# Design review: an antibody Fv against a Marinobacter GGDEF domain

The target is a GGDEF domain-containing protein from Marinobacter, possibly one domain of a longer chain.

Target sequence: MSVIAIDFDHFKAVNDTHGHNVGDPVLVEVASVFRQFSRDRDLVARFGGEEFVILLPGADLAEAFGCAERIRNAVEAMIIDGGDGLAVQVTVSVGVAEVNPLLESVEGAVKRADRSLYEAKAGGRNRVCGYDVPAGKALPT

Starting antibody, heavy chain (HC) and light chain (LC), each numbered sequentially: VH: QVQLVQSGAEVKKPGSSVKVSCKASGGDFEDSITSWVRQAPGQGLEWMGGIFLSSGRTNYAQKFQGRVTITADESTSTAYMELSSLRSEDTAVYYCAREPYEGDYLAFWGQGTLVTVSS VL: DIQMTQSPSSLSASVGDRVTITCRASQSIGDYLNWYQQKPGKAPKLLIYAASNLESGVPSRFSGSGSGTDFTLTISSLQPEDFATYYCQQNDGQPITFGQGTKVEIK

Predicted structure:
């Protein structure tokens, strides 16, 4: 199992510049991409206004990273109709982690995915970071 | 509160290397970013690079790529910046600064370390 | 890299004056803009984060405004202890970058 944590880049700026009448449809349109790239057994969950988590049963870190990059690329390529001739573009930052059932719970992997998401945002946004921990090493807590 | 204490001033010859330490006390060391910022005499602030303390991953400003190495030792709560192939224009005060987790600002600063490069 | 341009590079003002310093980003950075004060021989000190939020312990005469590309630091009534150099800094992501600084001299 792997975890994908997603946050919208500069979404507050979209709302501050164009209002919630533009920001809310943008959120909905982009969230549909998360479901489009998810399989039937995957779980897409919303955590707060613009934060999303995807659980990928049976996926390893490489598969989760590949899925996350496809999502990031698809969102980057979107042009969203904001009304009145307004075209809106957004990006996402993404963190991924593979659950190690010998060392952690799913909640622990979600926390590591969230830390990788923060690294993606702080490192320049519009990117995927993965928490790569070789077998037998202690995981950060 | 968090305090950052840096190693003392150094005088170096051109072509040598310097390694500056930054010890943190108080607060949580993990889940933050330690950045290194330098200031040449009479000049502005210049970001050199940073380390994500949770993962150990580093990013460097392109200007310093290949000459700077930033590391951290979690057991001593100490970050290090090493600058190699020193030149006279590397004469500056070197600061460590720390971003709290999800803070997106340099909240805590070390006292600075003067590095003088003279022939 | 995101370039940060401050204006003016220096100014002289009297105690009690209103001082305004501007900062322009080469691209939109949302509200990921911080202001620092640096006194001679000292490390920089955070004044304002996220464009407009005062750091704890910073006097209320300091204020920040702006979003996107254009930002302003205002000192409503300049005090003798406000002699310093002020820097804006974007933290939209690494590499983080600073403005060139604004030196404030008190007459």
């Amino acid at each position: 199992m792997s975890v994908i944590a997603i946050d919208f880049d500069h979404f507050k700026a979209v709302n501050d510049t164009h209002g919630h009448n533009v920001g809310d449809p943008v959120l909905v349109e982009v969230a549909s991409v998360f479901r489009q790239f998810s399989r039937d057994r995957d779980l897409v969950a919303r955590f707060g206004g613009e934060e999303f988590v995807i659980l990928l049963p049976g996926a390893d870190l490489a598969e989760a990273f590949g899925c996350a990059e496809r999502i990031r690329n698809a969102v980057e390529a979107m042009i969203i109709d904001g009304g009145d001739g307004l075209a809106v573009q957004v990006t996402v930052s993404v963190g991924v982690a593979e659950v190690n059932p010998l060392l952690e719970s799913v909640e622990g992997a979600v926390k590591r995915a969230d830390r990788s998401l923060y690294e993606a945002k702080a490192g320049g946004r519009n990117r995927v970071c993965g928490y790569d921990v070789p077998a037998g090493k202690a995981l950060p807590t | 509160q968090v305090q950052l204490v840096q190693s003392g001033a150094e005088v170096k010859k051109p072509g040598s290397s310097v390694k500056v330490s930054c010890k943190a006390s108080g607060g949580d060391f993990e889940d933050s970013i330690t950045s290194w910022v330098r200031q040449a005499p009479g000049q502005g602030l210049e970001w050199m690079g940073g380390i994500f303390l949770s993962s150990g991953r580093t990013n460097y400003a392109q200007k310093f790529q290949g000459r700077v190495t930033i590391t951290a030792d979690e057991s001593t709560s100490t970050a290090y910046m090493e600058l190699s192939s020193l030149r006279s224009e590397d004469t500056a005060v070197y600061y460590c600064a720390r971003e709290p987790y999800e803070g997106d600002y340099l909240a805590f600063w070390g006292q600075g370390t003067l590095v003088t490069v003279s022939s | 890299d995101i370039q940060m341009t401050q204006s003016p590079s220096s100014l002289s003002a009297s105690v009690g004056d209103r001082v305004t310093i501007t900062c322009r980003a080469s691209q939109s950075i949302g509200d990921y803009l911080n202001w620092y004060q640096q006194k001679p021989g000292k490390a920089p000190k955070l004044l304002i984060y996220a464009a407009s939020n005062l750091e704890s312990g910073v006097p209320s005469r300091f204020s920040g405004s702006g979003s996107g590309t254009d930002f302003t630091l205002t000192i409503s009534s300049l005090q003798p202890e406000d002699f310093a150099t002020y820097y804006c800094q974007q933290n939209d992501g690494q590499p983080i970058t600073f403005g060139q600084g604004t030196k404030v001299e008190i007459k």

Every structure here is a model, and whether a swap raises, lowers or preserves binding was judged by computation, not by experiment.

## HC S54R with HC G103N

This candidate makes two heavy-chain swaps. Ser54, in CDR-H2, only grazes the target's Tyr131. Gly103, in CDR-H3, comes just as lightly against the target's Tyr118.

Binding of the binder after S54R and G103N is predicted to be far worse than that of the starting design, which remains the running best. The model offers no pose reliable enough to read new contacts from. One plausible factor is charge: Arg54 would bring a positive side chain toward a surface that already holds the target's Arg115. The pair was tried together, so the blame cannot be divided.

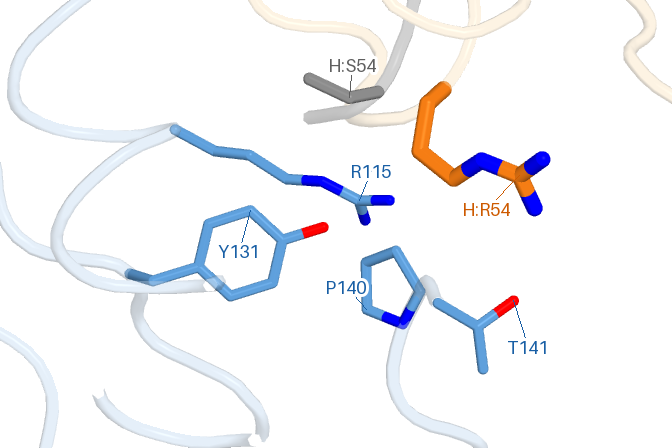
HC S54R near target residues Arg115, Tyr131, Pro140 and Thr141, with the old side chain gray, the new one orange and the target blue; the variant is laid onto the earlier design's pose. Only one of the repeated predictions is pictured each time, with dashes for its possible hydrogen bonds; some don't hold up in repeat predictions, and the text doesn't count them.

## HC E102G with LC Y32D

HC Glu102, in CDR-H3, packs against the target's Tyr118 but also sits near Asp114, a residue of like charge. LC Tyr32, in CDR-L1, packs on the target's His10 and Arg125 and hydrogen-bonds to Arg125.

When E102G and Y32D are applied, contact with the target should weaken severely, according to the prediction. The running best is unchanged. No trustworthy pose comes back, so the new contacts are unknown. Relieving the like-charge contact with Asp114 evidently does not rescue the pair, and the loss of an aromatic ring at LC 32 may contribute.

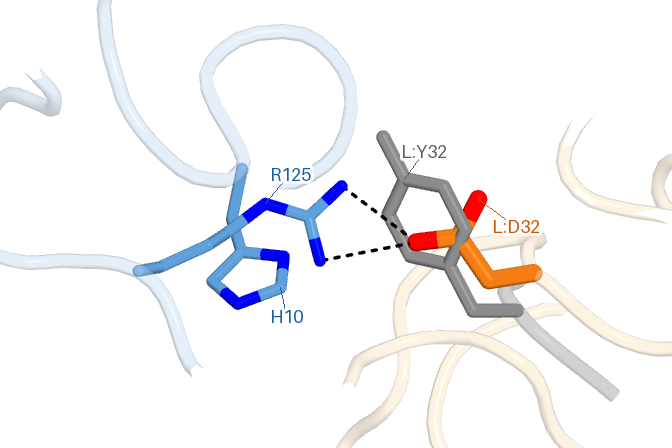
LC Y32D, with target residues His10 and Arg125.

## HC I33V

HC Ile33, in CDR-H1, packs on the target's Tyr118. Valine is also greasy, but slightly smaller.

Logged against the running best, I33V is predicted to be far worse, so Ile33 stays. The modelled complex is too uncertain to show what Val33 touches. Because this swap stands alone, the predicted loss belongs to it. The likely reason is size, since a shorter side chain fills less space against Tyr118, though the drop is larger than so small a trim would suggest.

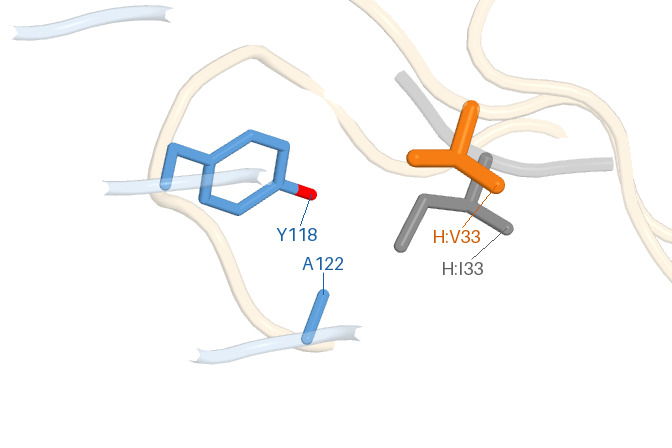
HC I33V, with target residues Tyr118 and Ala122.

## HC F52P with LC G93L

HC Phe52, in CDR-H2, packs on the target's Glu119 and Ala122. LC Gly93, in CDR-L3, lies lightly against the target's Lys121, Ala122 and Gly124.

According to the prediction, F52P and G93L make the binder far worse at holding the target, and neither is carried forward. Again there is no dependable pose. Proline lacks the broad aromatic surface of phenylalanine, while leucine adds bulk where glycine had none. Either change could plausibly hurt, and this candidate cannot separate them.

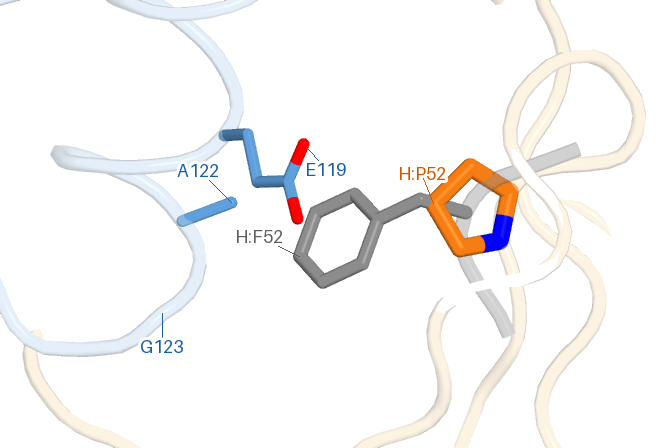
HC F52P, with target residues Glu119, Ala122 and Gly123; the variant is laid onto the earlier design's pose.

## LC Y32D alone

Here LC Y32D returns without a companion. The running best is still the starting design, so Tyr32 still packs on the target's His10 and Arg125 and hydrogen-bonds to Arg125.

Binding of the binder after Y32D is predicted to be far worse than that of the running best, which keeps its tyrosine. No pose is firm enough to show where Asp32 goes. An acid could in principle pair with Arg125, but it is small and has no ring, so the lost aromatic packing may outweigh that attraction in this background.

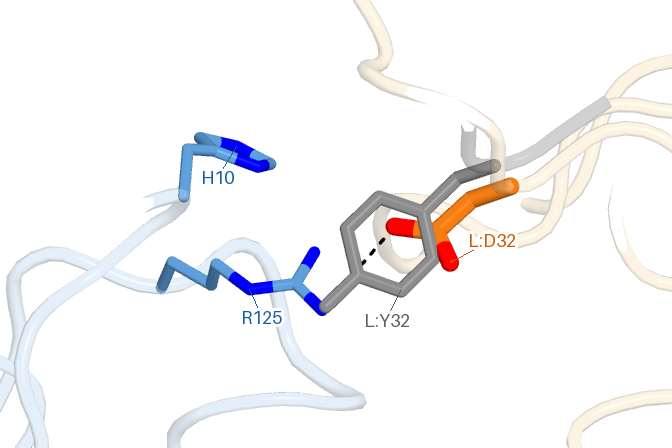
LC Y32D as a single swap, with target residues His10 and Arg125.

## HC S55Y with LC Y32H

HC Ser55, in CDR-H2, hydrogen-bonds to the target's Glu119. LC Tyr32 has the His10 and Arg125 contacts already described.

When S55Y and Y32H are applied, contact with the target should weaken greatly, by the model's estimate. Both swaps are dropped. The new contacts cannot be read with any confidence. A tyrosine is much larger than the serine it replaces and may not fit, while histidine offers a smaller ring than tyrosine at LC 32. How much each swap contributes is unresolved.

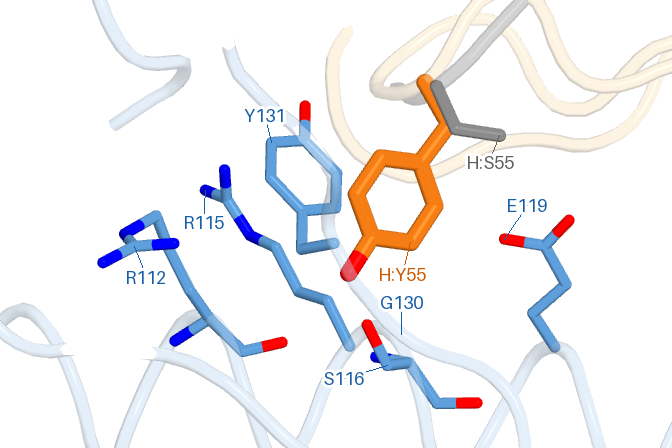
HC S55Y, with target residues Arg112, Arg115, Ser116, Glu119, Gly130 and Tyr131; the variant is laid onto the earlier design's pose.

## HC G103E

HC Gly103, in CDR-H3, has only a marginal contact with the target's Tyr118. This swap gives it a long, negatively charged side chain.

Logged against the running best, G103E is predicted to be equivalent, and the glycine is kept. Glu103 makes the same marginal contact with Tyr118 as before. The likely reading is that this side chain finds no useful partner on the target, so its charge neither helps nor harms.

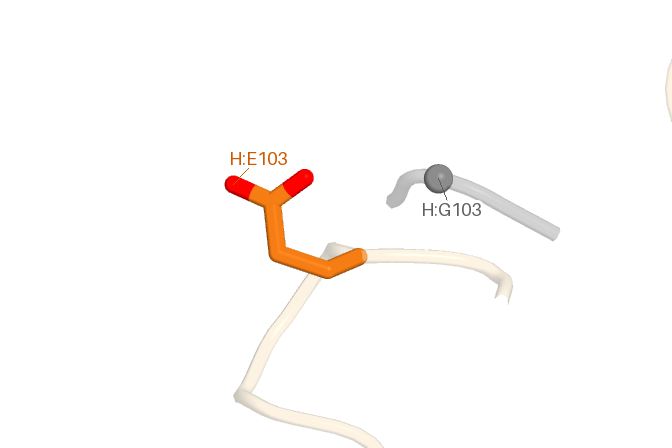
HC G103E, with no target residue close enough to be drawn.

## HC S54F with LC G30Y

HC Ser54 still only grazes the target's Tyr131. LC Gly30, in CDR-L1, sits at the edge of the target's Ala13. Both swaps introduce an aromatic side chain.

According to the prediction, S54F and G30Y make the binder better at holding the target. Both are carried forward, and this candidate becomes the running best. Phe54 now packs on the target's Arg115 and Tyr131, and LC Tyr30 packs on His10 and Ala13. HC Ser55 also gains packing on Tyr131, while LC Gln94 loses its packing on Gly123. The added aromatic surface probably explains the gain, but the two swaps arrived together and the credit stays shared.

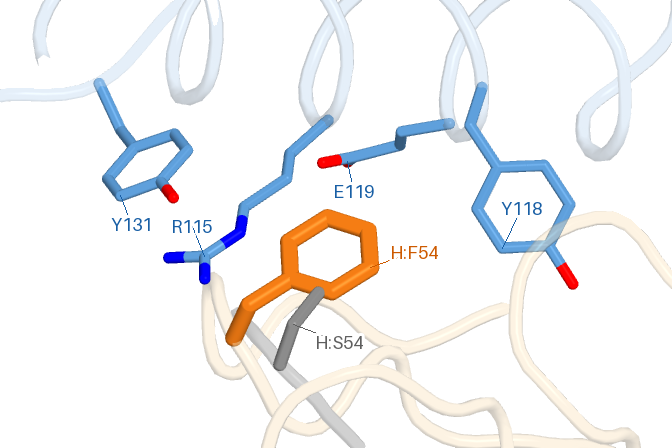
HC S54F, with target residues Arg115, Tyr118, Glu119 and Tyr131.

## HC P100F with LC D92W

HC Pro100, in CDR-H3, lies at the margin of the target's Tyr118. LC Asp92, in CDR-L3, does far more: it hydrogen-bonds to the target's His10, forms a salt bridge with Arg125, and makes a further hydrogen bond to Arg125 through its own backbone.

Binding of the binder after P100F and D92W is predicted to be far worse than that of the running best, which stands. The pose is too unsure to interpret. Tryptophan carries no negative charge, so the salt bridge with Arg125 cannot survive, and that is a reasonable suspect. The effect of P100F remains unknown.

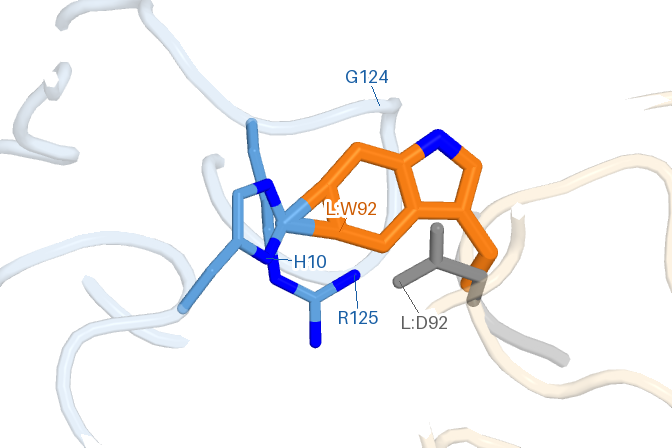
LC D92W, with target residues His10, Gly124 and Arg125.

## LC Y32D in the presence of HC Phe54 and LC Tyr30

The same light-chain swap is now made on the updated running best. Tyr32 still packs on the target's His10 and Arg125 and hydrogen-bonds to Arg125.

When Y32D is applied here, contact with the target should persist at about the same strength, the prediction says. With no gain, Tyr32 is retained. This time the pose is readable: Asp32 forms a salt bridge with Arg125, while HC Phe54 loses its packing on Tyr131. The new charge pairing may offset the lost ring. Why the same swap fared so badly on the starting design is not settled by the contacts, though the background clearly matters.

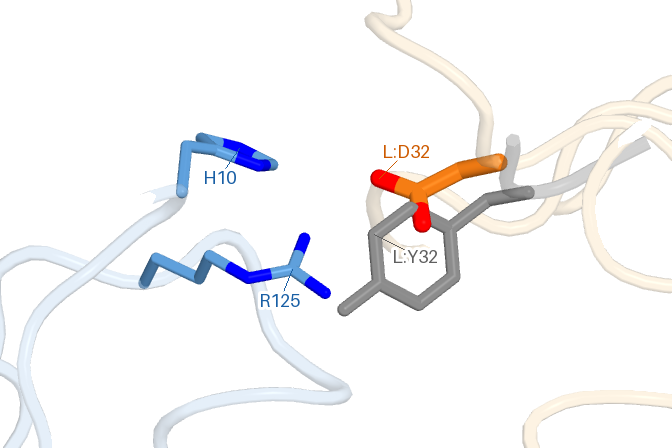
LC Y32D in the updated background, with target residues His10 and Arg125.

## LC Y30I with LC G93Q

LC Tyr30 packs on the target's His10 and Ala13. LC Gly93 keeps its light contact with Lys121, Ala122 and Gly124.

Logged against the running best, Y30I with G93Q is predicted to be far worse, and both residues revert. No reliable contacts are available for the new side chains. Isoleucine is hydrophobic but lacks an aromatic ring to set against His10, which may matter. Glutamine also adds bulk at a position where glycine sits close to the target, so the cause stays open.

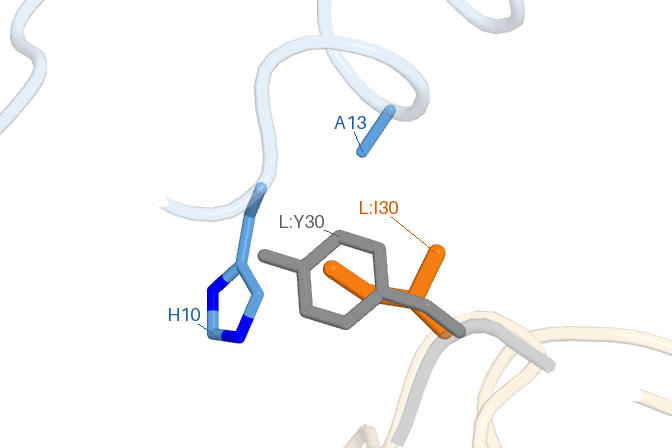
LC Y30I, with target residues His10 and Ala13.

## HC F54Y

HC Phe54 packs on the target's Arg115 and Tyr131. Tyrosine keeps the ring and adds a hydroxyl group.

According to the prediction, F54Y makes the binder better at holding the target. It is carried forward, and the running best now has HC Tyr54 and LC Tyr30. Tyr54 packs on Arg112, Arg115, Tyr131 and Pro140, a wider footprint than phenylalanine had, although HC Arg57 gives up its packing on Glu119. The likely benefit is an aromatic side chain with some polarity, which suits a patch mixing arginines with tyrosine and proline. This swap was made alone, so the predicted gain is its own.

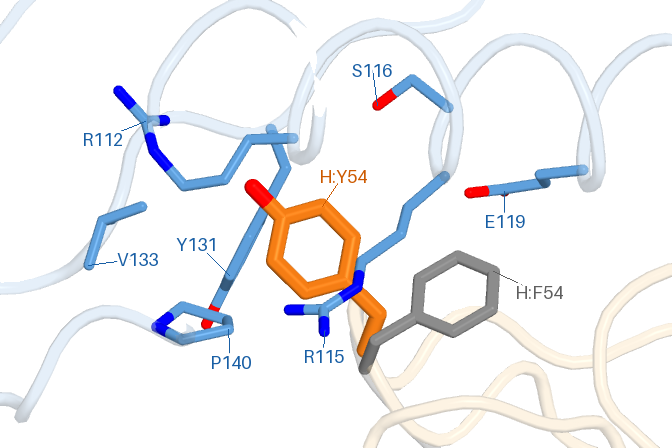
HC F54Y, with target residues Arg112, Arg115, Ser116, Glu119, Tyr131, Val133 and Pro140.

## HC Y54F with HC G103E

This candidate takes HC Tyr54, with its packing on the target's Arg112, Arg115, Tyr131 and Pro140, back to phenylalanine. It also puts glutamate at HC 103, where glycine barely reaches Tyr118.

Binding of the binder after Y54F and G103E is predicted to be worse than that of the running best, which is kept. Phe54 packs only on Arg115 and Tyr131, and Glu103 gains nothing. HC Arg57 recovers its packing on Glu119, but three other contacts vanish: HC Glu74 with Lys137, HC Glu99 with Tyr118, and HC Glu102 with Tyr118. Losing the hydroxyl at 54 probably matters, in line with the single swap in the other direction, but a share from Glu103 cannot be excluded.

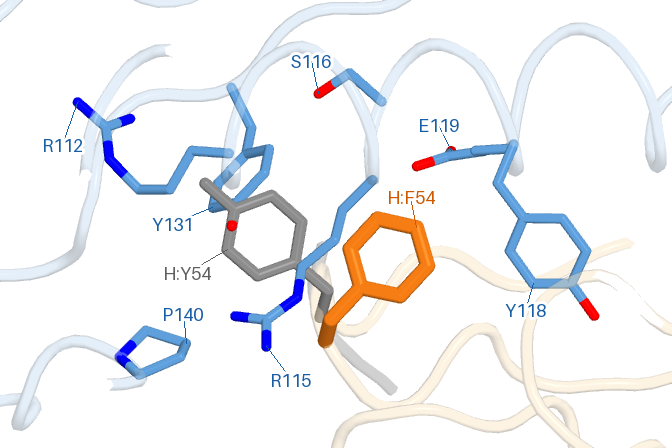
HC Y54F, with target residues Arg112, Arg115, Ser116, Tyr118, Glu119, Tyr131 and Pro140.

## HC E99R with HC E102G

Both residues are in CDR-H3. Glu99 hydrogen-bonds to the target's Tyr118. Glu102 packs on Tyr118 while lying near the like-charged Asp114.

When E99R and E102G are applied, contact with the target should weaken, as modelled, and both glutamates stay. Arg99 still hydrogen-bonds to Tyr118, but Gly102 hardly reaches it. HC Gly103 gains a backbone hydrogen bond to Tyr118, and LC Gln94 rearranges around Ala122 and Gly123. LC Tyr32 loses its hydrogen bond to Arg125. With gains and losses mixed, the contacts do not fully explain the result; one possibility is that removing negative charge suits a target surface rich in arginine poorly.

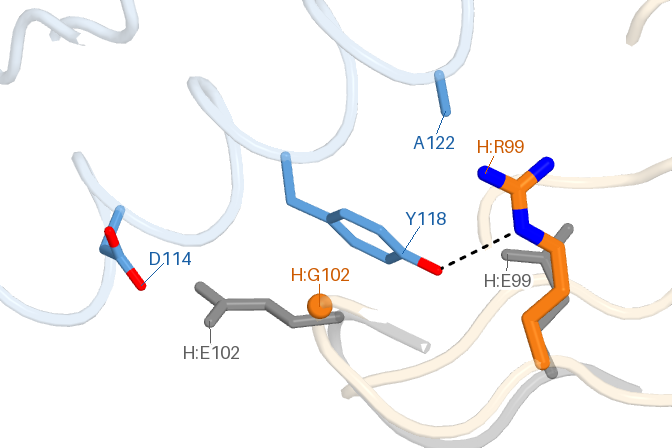
HC E99R and HC E102G, with target residues Asp114, Tyr118 and Ala122.

## HC Y54M with LC Y30Q

Both tyrosines are replaced at once. HC Tyr54 packs on the target's Arg112, Arg115, Tyr131 and Pro140. LC Tyr30 packs on His10 and Ala13 and hydrogen-bonds to His10.

Logged against the running best, Y54M with Y30Q is predicted to be far worse, so the tyrosines remain. Met54 keeps Tyr131 and Pro140 but loses both arginines. Gln30 still packs on His10, without the hydrogen bond or the Ala13 contact. HC Glu99 also loses Tyr118. A few new contacts appear elsewhere, including a hydrogen bond from HC Asn59 to the backbone of Gly123, but they do not compensate. The shared feature is the loss of aromatic rings, a likely cause that cannot be pinned to either position.

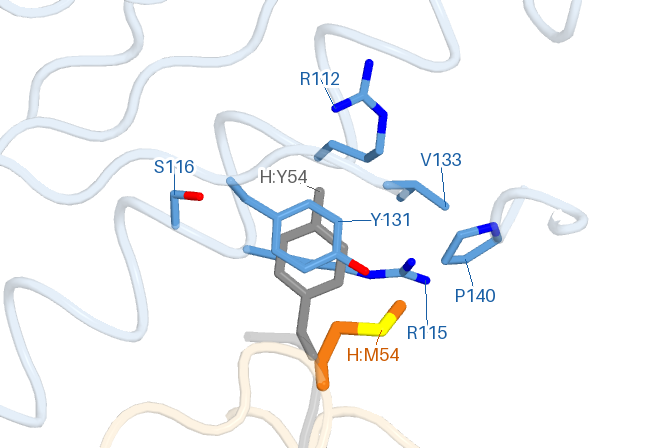
HC Y54M, with target residues Arg112, Arg115, Ser116, Tyr131, Val133 and Pro140.

## HC R57N

HC Arg57, in CDR-H2, forms a salt bridge with the target's Glu119 and hydrogen-bonds to the backbone of Gly130.

According to the prediction, R57N makes the binder worse at holding the target, and Arg57 is kept. Asn57 still packs on Glu119 and hydrogen-bonds to it, but the contact with Gly130 is gone. Asparagine is shorter and uncharged, so it probably answers the negative Glu119 less well than arginine does. As a single swap, this is a clean comparison.

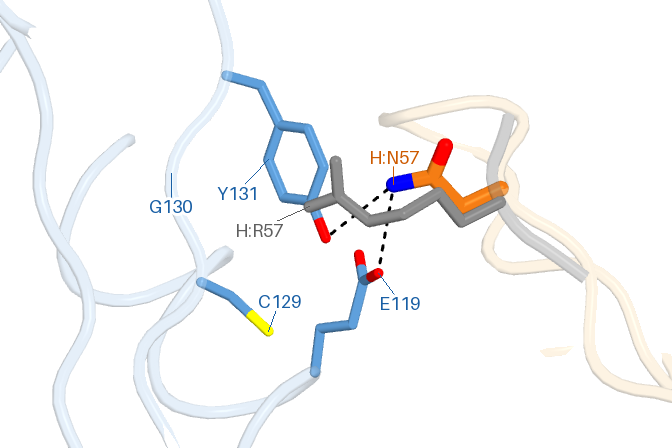
HC R57N, with target residues Glu119, Cys129, Gly130 and Tyr131.

## HC Y54W with LC D92Y

HC Tyr54 keeps the packing described above. LC Asp92 hydrogen-bonds to the target's His10, forms a salt bridge with Arg125 and adds a backbone hydrogen bond to Arg125.

Binding of the binder after Y54W and D92Y is predicted to be far worse than that of the running best, which stands. Trp54 shifts to Arg115, Tyr118 and Glu119, abandoning Arg112, Tyr131 and Pro140. Tyr92 keeps its hydrogen bonds and packs on His10 and Arg125, but the salt bridge is lost, as is HC Glu99's bond to Tyr118. Tryptophan's larger size and the missing charge at LC 92 are both plausible causes.

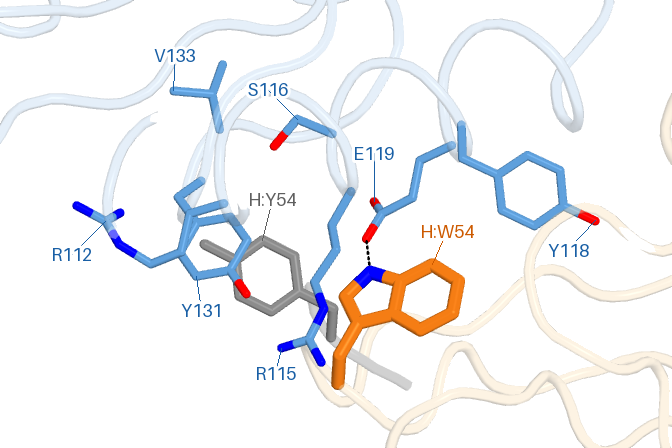
HC Y54W, with target residues Arg112, Arg115, Ser116, Tyr118, Glu119, Tyr131 and Val133.

## The overall best

The overall best is the starting design with S54Y in HC, reached by way of phenylalanine, and G30Y in LC. It is predicted to bind far better than the start, and its modelled interface carries moderate confidence.

Final sequence: VH: QVQLVQSGAEVKKPGSSVKVSCKASGGDFEDSITSWVRQAPGQGLEWMGGIFLYSGRTNYAQKFQGRVTITADESTSTAYMELSSLRSEDTAVYYCAREPYEGDYLAFWGQGTLVTVSS VL: DIQMTQSPSSLSASVGDRVTITCRASQSIYDYLNWYQQKPGKAPKLLIYAASNLESGVPSRFSGSGSGTDFTLTISSLQPEDFATYYCQQNDGQPITFGQGTKVEIK

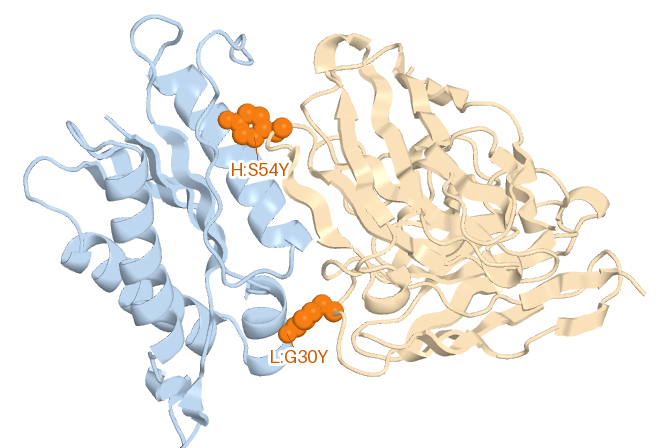
The whole final complex, with the target pale blue, the binder pale orange and the side chains that differ from the start shown as orange spheres.

## What this target wants from a binder

The predictions favor aromatic side chains at two places. HC 54 should reach the patch formed by the target's Arg112, Arg115, Tyr131 and Pro140. Tyrosine is the best choice seen there, and its edge over phenylalanine comes from a single swap. Arginine, methionine and tryptophan all fared badly, but each had a companion. LC 30 also favors tyrosine, against His10 and Ala13, with the same caution about its replacements.

Charge should be matched to the target. HC Arg57 suits Glu119, and the single swap to asparagine supports keeping it. LC Asp92 suits Arg125; both aromatic replacements were predicted to be far worse, though never tested alone. HC Glu99 and Glu102 are best left together, even with Asp114 nearby.

Shape matters as well. HC Ile33 is best kept against Tyr118, since even valine is predicted to cost a great deal. HC Phe52 and Ser55 are sensible to retain, on weaker evidence, because their replacements were tested only in pairs. The same holds for LC Gly93, where added bulk coincided with poor predictions.

LC Tyr32 is the safe choice beside His10 and Arg125. Aspartate there looks tolerable only once HC 54 and LC 30 are aromatic, so a swap rejected early can merit a second look. HC Gly103 has little influence: glutamate alone changes nothing noticeable, and effort is better spent elsewhere.

What to avoid, then, is positive charge near Arg115, loss of the aromatic rings at HC 54 and LC 30, and neutral replacements for the residues that pair with Glu119 and Arg125.